Biochemist: Which surface does the binder cover? The target is a cyanobacterial (Cyanophyceae) ATPase domain protein, and the binder is an 80-residue minibinder.

Target: MNASPIESPQAIIFELCLPNQLSELERLNPWLEECAVTIGLSTRGTFRLQLLLEEVVMNIFENAYPNGGEHLIDIQLMARDTGLTIRIEDDGVAFDQTIVPEKAPISGLEEVQIGGIGLQLVHSYSDQQEYMRQDSKNILTLHLTDHDSEEN

Starting binder: QESLKQKVINALHKKTGVSKEEIEKKMKKYVKKFYLDLDDDDDDDDFFDSLDDEDEDEEVQNFFLALGRFLFFQIIRAQQ

Folding the sequences together gives this model.
Amino acid sequence: MNASPIESPQAIIFELCLPNQLSELERLNPWLEECAVTIGLSTRGTFRLQLLLEEVVMNIFENAYPNGGEHLIDIQLMARDTGLTIRIEDDGVAFDQTIVPEKAPISGLEEVQIGGIGLQLVHSYSDQQEYMRQDSKNILTLHLTDHDSEEN
Amino acid sequence: QESLKQKVINALHKKTGVSKEEIEKKMKKYVKKFYLDLDDDDDDDDFFDSLDDEDEDEEVQNFFLALGRFLFFQIIRAQQ
């Protein structure tokens, strides 16, 4: 008898560790492009992911280290047939990216401030967001359950 | 009234000193990726210009604000 339980869908895991330096952010997008090719994301899905994660990391650079110093940001991307899960860890001061100010209407504004809605974008470009503060680390988990694939 | 797209171009020009023409060229590339799902060098000026009429669409608003911040940090990294 060769019956066995149906195996769980396999997950593909990718990891990147970035120093908290602006110059190191240039490593993020090429890494995400490599991930996207392996996962089979569309060009749209790849760029959406790049926008999302660059925003998340920039929010950490801007908020987690008010006293500077040398620190590492750990990123894990887990791909399953049901979607993507991304975990981002930093050892900075407590900073919950899931708390988002009310979006101001842009109608009637004469100027747009660059960077004024970065936290809103985390919510707009991910389907679910979870934040945990544990062992002096910020742990942000993002879920993309309706992702763009090449099969659109 | 100026479109959101044009306001983002103006803000990037003001903050970075990069010409509006260069900023617009960068924006066209990423608009093509996001809305047209294409990664080529061909111009699509008609589609890019059509987004001037979509300022009330929340997804378009979110995209141009996201793109503005993305381009700002891309430009700032290149200037250092």

Structural biologist: It covers a mostly helical face, with hydrophobic F47, L51 and M58 beside acidic E54 and E55. T43 and R44 lie at one edge, and a loop carrying I106 and I114 at another. The structures and binding outcomes here all come from prediction, not measurement.

Biochemist: The starting binder is our working design. What does D37Q do in the first trial?

Structural biologist: Binder loop residue D37 hydrogen-bonds to the backbone of target T43 and R44 and packs against R44. The mutant comes out behind in the prediction. Glutamine keeps the packing but loses those bonds. Aspartate probably caps the start of the target helix, which suits a short, negative side chain.

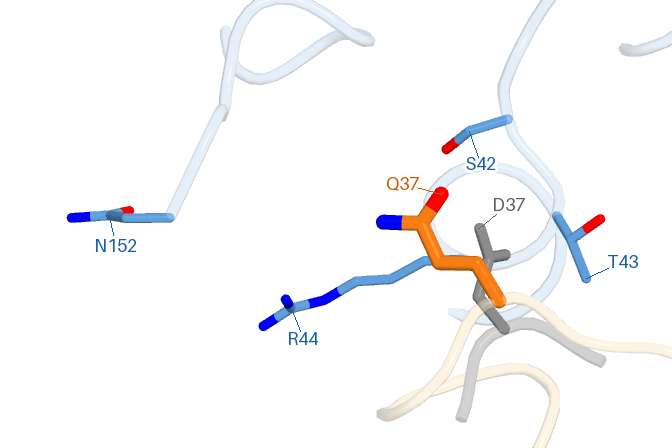
D37Q near target T43 and R44, with the old side chain gray, the new one orange and target residues blue. Dashes in these pictures mark polar contacts in a single prediction; the discussion ignores those that don't recur across predictions.

Biochemist: And V8A/D37G?

Structural biologist: V8, in binder helix 1, only grazes target V112 and I114, while D37 makes its backbone bonds. The modelled interaction gets much weaker. Alanine brushes target L109 and V112, and glycine hardly reaches T43 and R44. Losing the cap is a plausible cause, though V8A may contribute.

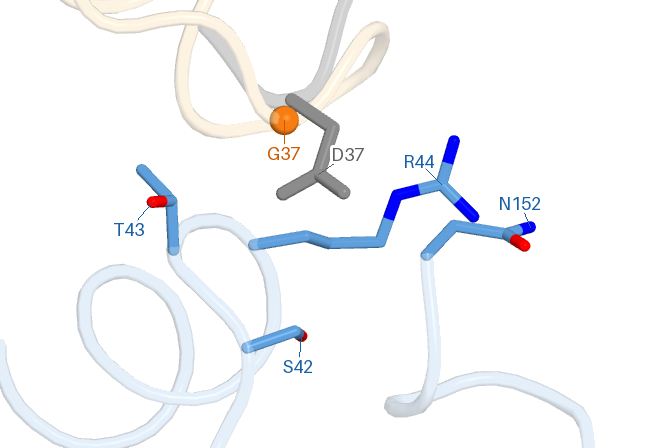
D37G beside target S42, T43 and R44.

Biochemist: What about N62Y/F63L?

Structural biologist: In binder helix 4, N62 hydrogen-bonds to target K103 and S124, and F63 rests on target F47 and L51. The prediction is about level, so neither mutation is kept. Tyrosine lies against target Q120, leucine just reaches L51, and binder F34 gains packing on L51. Gains and losses may cancel.

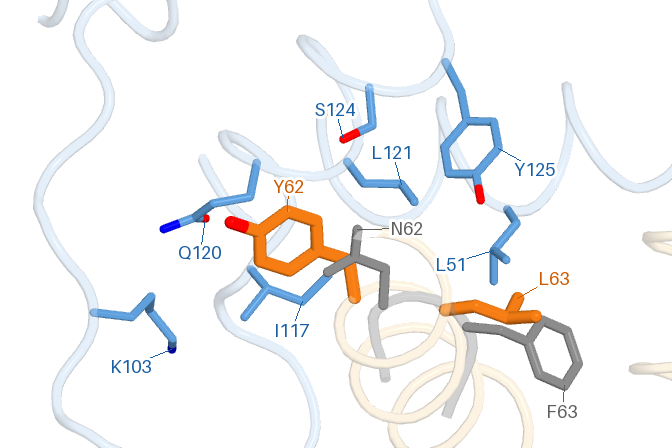
N62Y/F63L with target L51, K103, Q120 and S124.

Biochemist: How does D37I fare?

Structural biologist: It removes the aspartate's bonds to the target's T43 and R44 backbone, and is strongly disfavored by the calculation. Isoleucine finds no stable contact, and binder helix 1 loses some of its contacts with the target loop. A hydrocarbon side chain cannot accept hydrogen bonds, which likely matters here.

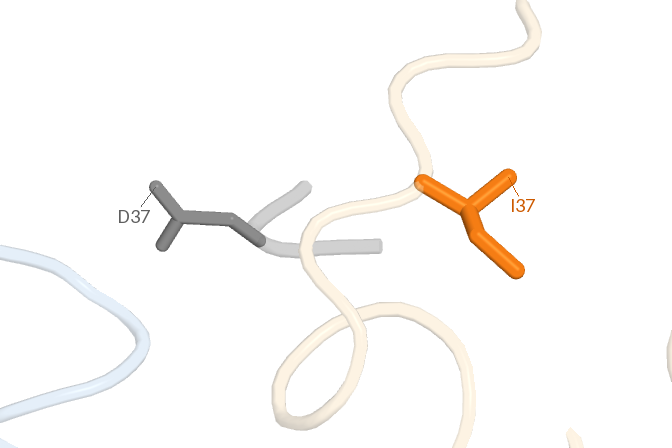
D37I, with the old binder laid onto the new pose and no target residue near enough to draw.

Biochemist: What happens with F63E?

Structural biologist: The binder's phenylalanine sits on target F47 and L51. With glutamate, the design underperforms badly in silico. No reliable binding arrangement emerges, presumably because burying a charge against this hydrophobic patch is costly.

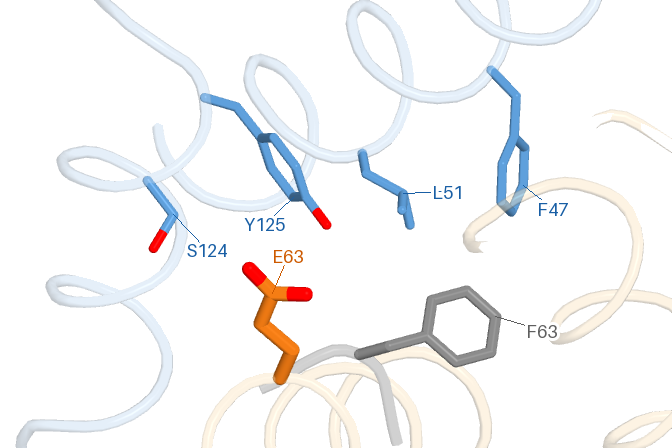
F63E near target F47, L51 and Y125.

Biochemist: And F70L?

Structural biologist: F70, in binder helix 4, packs against target F47, L51 and E54. Leucine comes out far behind in the prediction. It touches the same residues, so the contacts don't explain the drop. Perhaps the broad ring fills the space better.

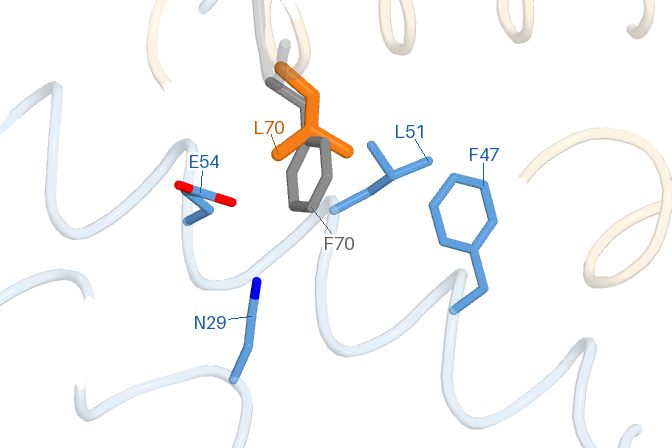
F70L with target F47, L51 and E54.

Biochemist: What does A66S/L67N do?

Structural biologist: These helix 4 residues of the binder touch target L121 and F47, respectively. The calculation heavily disfavors the pair and cannot place the binder with confidence. Both mutations put polar groups against hydrophobic partners, a likely penalty, but their effects can't be separated.

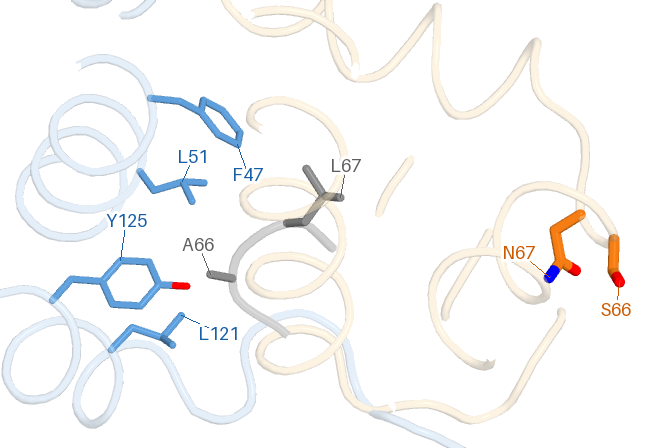
A66S/L67N laid onto the earlier design's pose, near target F47, L51 and L121.

Biochemist: And L67P alone?

Structural biologist: That replaces the binder leucine lying against target F47. The modelled interaction weakens sharply, and the binder's placement is uncertain. Besides removing leucine's packing, proline probably distorts helix 4, since it has no backbone NH to bond within the helix.

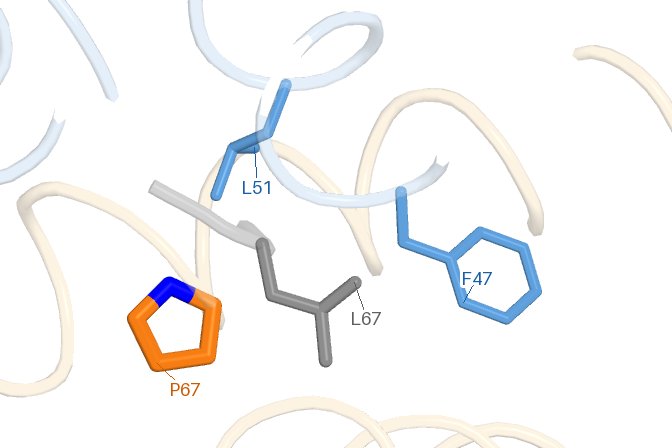
L67P near target F47 and L51.

Biochemist: What about F73R?

Structural biologist: F73, further along binder helix 4, packs on target M58. The mutant comes out ahead in the prediction and becomes the working design. Arginine still touches M58, and adds packing on target E54 and salt bridges to E54 and E55. Its long stem and charged tip seem to suit this mixed surface, outweighing lost contacts from binder K14, K15 and R69.

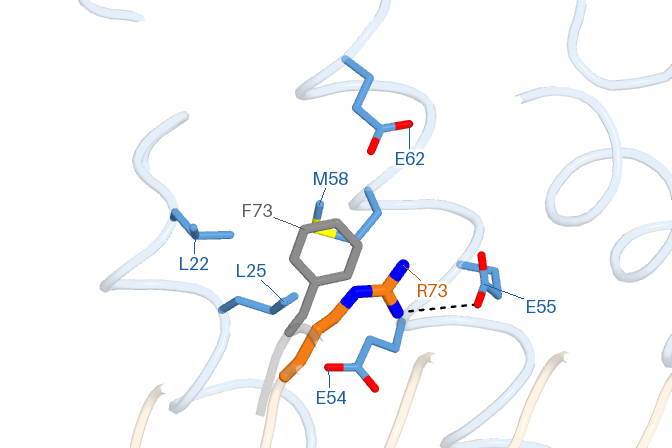
F73R with target E54, E55 and M58.

Biochemist: From there, how does D39S/R73K do?

Structural biologist: Binder loop residue D39 touches target T43, and R73 bridges to target E54 and E55. This version falls far behind the working design in silico. Lysine keeps arginine's contacts, whereas serine loses T43 and binder D37 stops packing on target R44. The loop may be disturbed, or lysine may bridge less well; the trial can't say which.

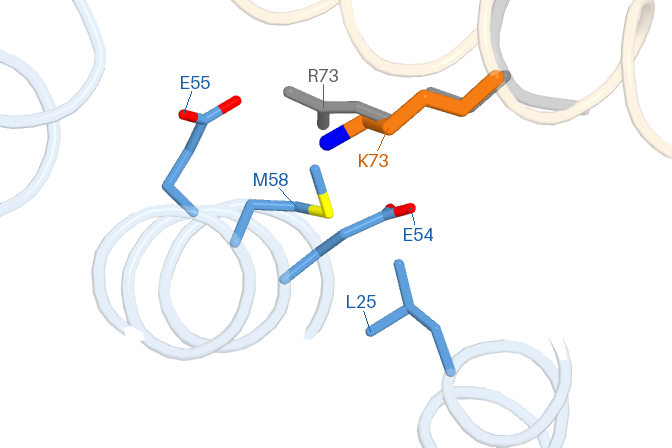
R73K with target E54, E55 and M58.

Biochemist: And F34E?

Structural biologist: F34, in binder helix 2, packs on target F47, R48 and Y125, with a backbone hydrogen bond to R44. The modelled interaction is essentially unchanged, and F34 stays. Glutamate retains the backbone bond and packing on F47 and R48, while adding a salt bridge to R48 and a hydrogen bond to Y125. These may offset the packing that binder L67 and F70 lose on F47.

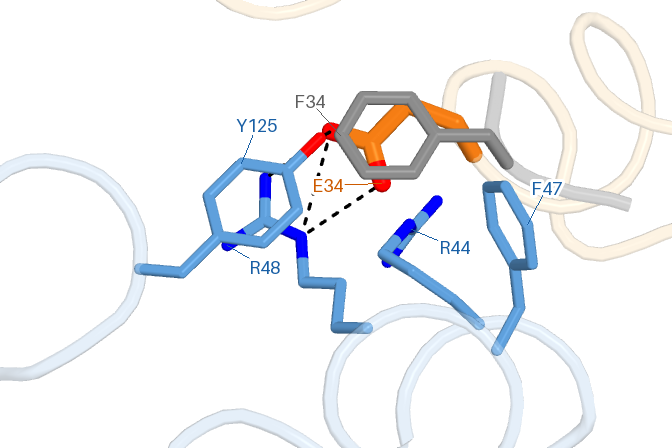
F34E among target R44, F47, R48 and Y125.

Biochemist: What does E58I do?

Structural biologist: E58, in binder helix 4, forms a salt bridge with target K103. The calculation has no real preference, so glutamate remains. Isoleucine makes no lasting contact, suggesting the bridge adds little, as is common when water competes for the charges.

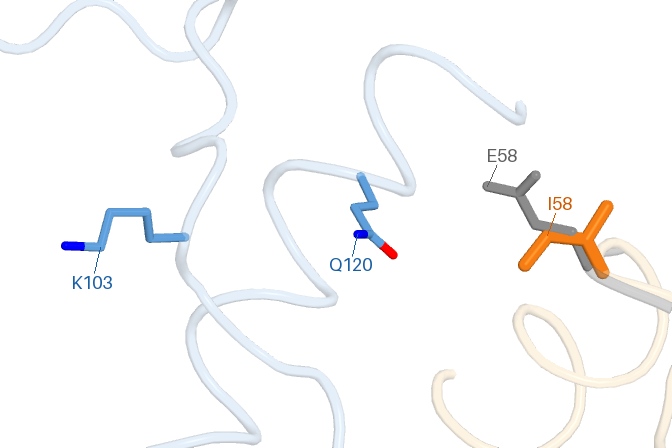
E58I near target K103 and Q120.

Biochemist: How about L36N?

Structural biologist: L36, in binder helix 2, only brushes target R44. The mutant underperforms in silico. Asparagine has no consistent target contact, and the neighboring binder residues Y35 and D37 lose their hydrogen bonds to the target. Leucine may help hold that segment in position.

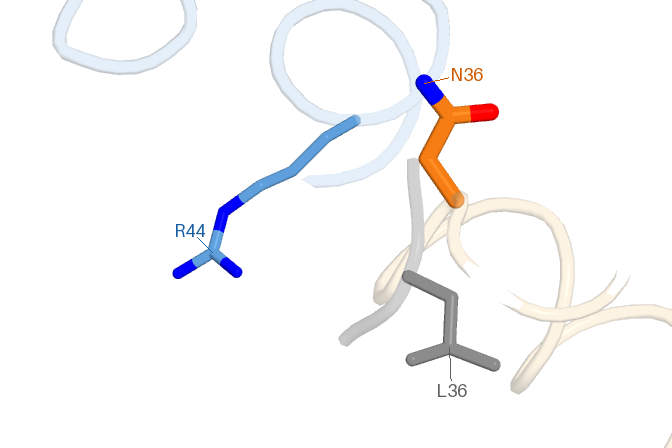
L36N near target R44.

Biochemist: And V8I/D37G?

Structural biologist: In the working design, binder V8 has no regular target contact, and D37 still bonds to the backbone of target T43 and R44. The pair is strongly disfavored by the calculation. Isoleucine gains no contact, and glycine just skims the target. Both pairs containing D37G fare poorly, pointing to the missing aspartate, although glycine is never tried alone.

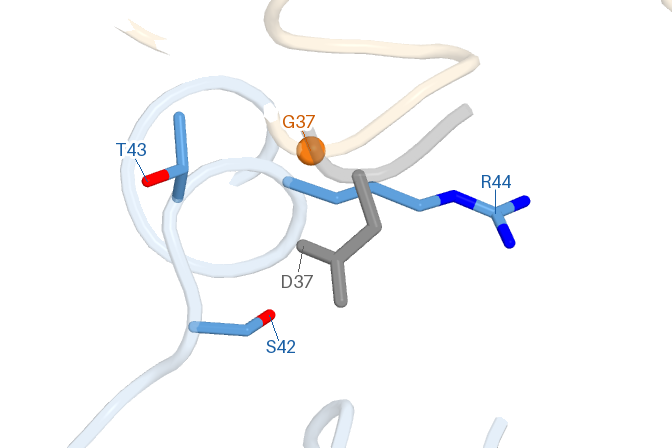
D37G with target S42, T43 and R44.

Biochemist: What happens with D37M?

Structural biologist: This exchanges the same binder aspartate, bonded to target T43 and R44, for a flexible, nonpolar chain. The modelled interaction gets weaker. Methionine settles on no target residue, consistent with a site that needs a well-placed hydrogen-bond acceptor.

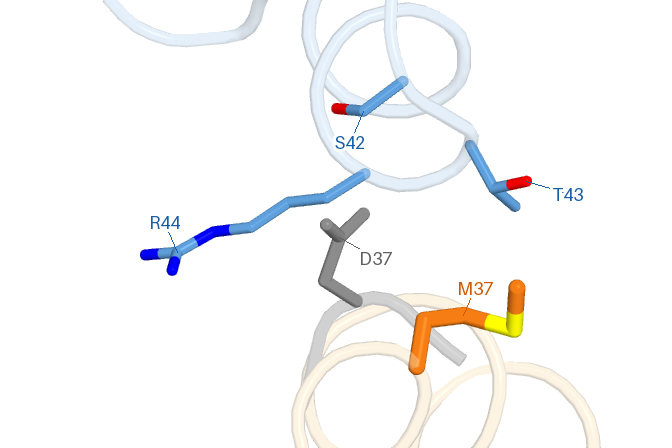
D37M near target S42, T43 and R44.

Biochemist: And Y35R?

Structural biologist: Y35, in binder helix 2, has a backbone hydrogen bond with target R44. Arginine comes out far behind in the prediction and makes no stable contact. The lost bond is an incomplete explanation, since F34E loses it too at no apparent cost. Tyrosine may support the binder's fold, or the new charge may be unwelcome near R44.

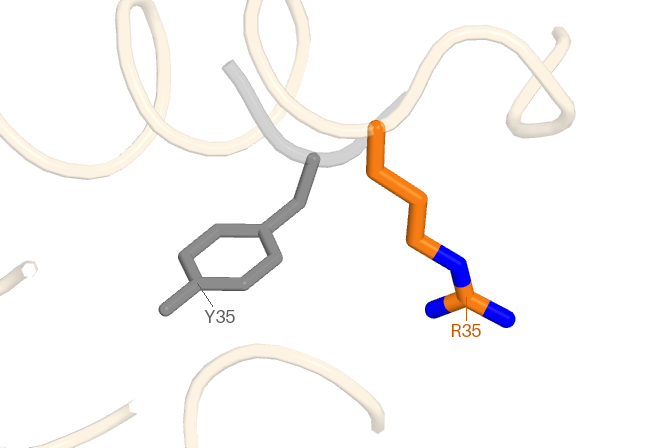
Y35R, with no target residue close enough to draw.

Biochemist: How does A11G/D37L fare?

Structural biologist: A11, in binder helix 1, rests on target L109, and D37 bonds to target T43 and R44. In silico, the pair underperforms by a wide margin. Glycine grazes target E111 and I114, while leucine has no dependable contact. The missing cap fits the earlier pattern, but glycine could also loosen helix 1.

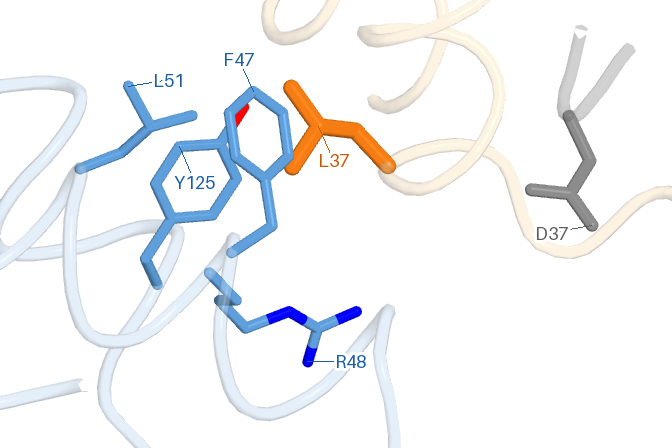
D37L, with the old binder laid onto the new pose and target F47, R48, L51 and Y125 drawn.

Biochemist: What about K7I/L67H?

Structural biologist: K7, in binder helix 1, lightly touches target S107, and L67 packs on target F47. The modelled interaction becomes much weaker, with no trustworthy bound arrangement. Every replacement of L67 has this result, so I suspect histidine fits poorly against F47, though K7I can't be excluded.

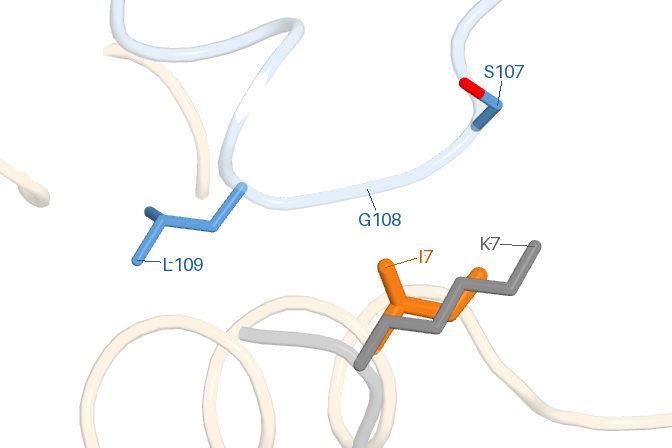
K7I laid onto the earlier design's pose, near target S107, G108 and L109.

Biochemist: And L38T/N62L?

Structural biologist: Binder loop residue L38 hardly touches target T43. N62 now packs on target L121 and hydrogen-bonds to S124. The pair outperforms the working design in silico and replaces it. Threonine still only grazes T43, while leucine packs against target Q120. Leucine may suit that spot and stabilize helix 4, but tyrosine also reaches Q120 in N62Y/F63L without a net gain, and neither new mutation is tested alone.

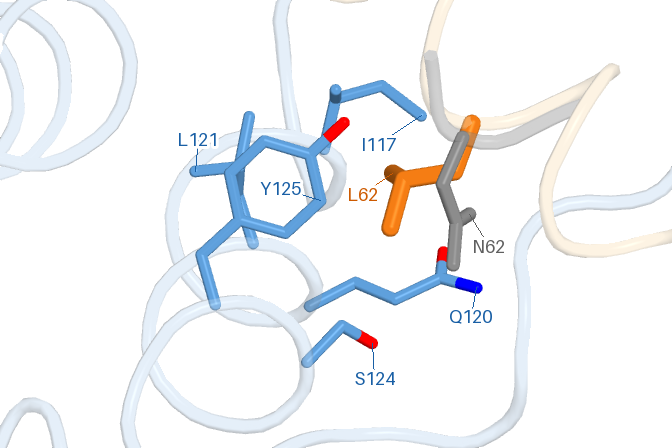
N62L with target Q120, L121 and S124.

Biochemist: Which design is best overall?

Structural biologist: The one carrying L38T/N62L/F73R. It comes out far ahead of the starting binder in the prediction, and its interface is modelled with confidence.

Final binder: QESLKQKVINALHKKTGVSKEEIEKKMKKYVKKFYLDTDDDDDDDDFFDSLDDEDEDEEVQLFFLALGRFLFRQIIRAQQ

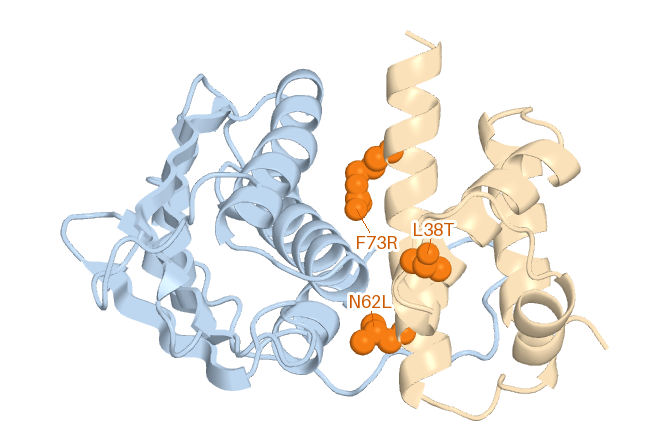
The final complex, with the target pale blue, the binder pale orange and side chains that differ from the start as orange spheres.

Biochemist: So what does this target want from a binder?

Structural biologist: The predictions favor hydrophobic side chains over target F47 and L51, supplied by binder F63, L67 and F70. Avoid negative charge at 63, proline and probably polar residues at 67, and shrinking the ring at 70 to leucine.

At the backbone of target T43 and R44, they favor aspartate at binder position 37 over every replacement tried. Its neighbors Y35 and L36 are also best kept, perhaps because they position it.

Beside target E54, E55 and M58, they favor arginine at binder position 73, offering both packing and positive charge. Leucine at 62, against target Q120, is favored together with threonine at 38. There is more freedom at binder position 34, which tolerates glutamate beside target R48, and at 58, whose salt bridge appears dispensable.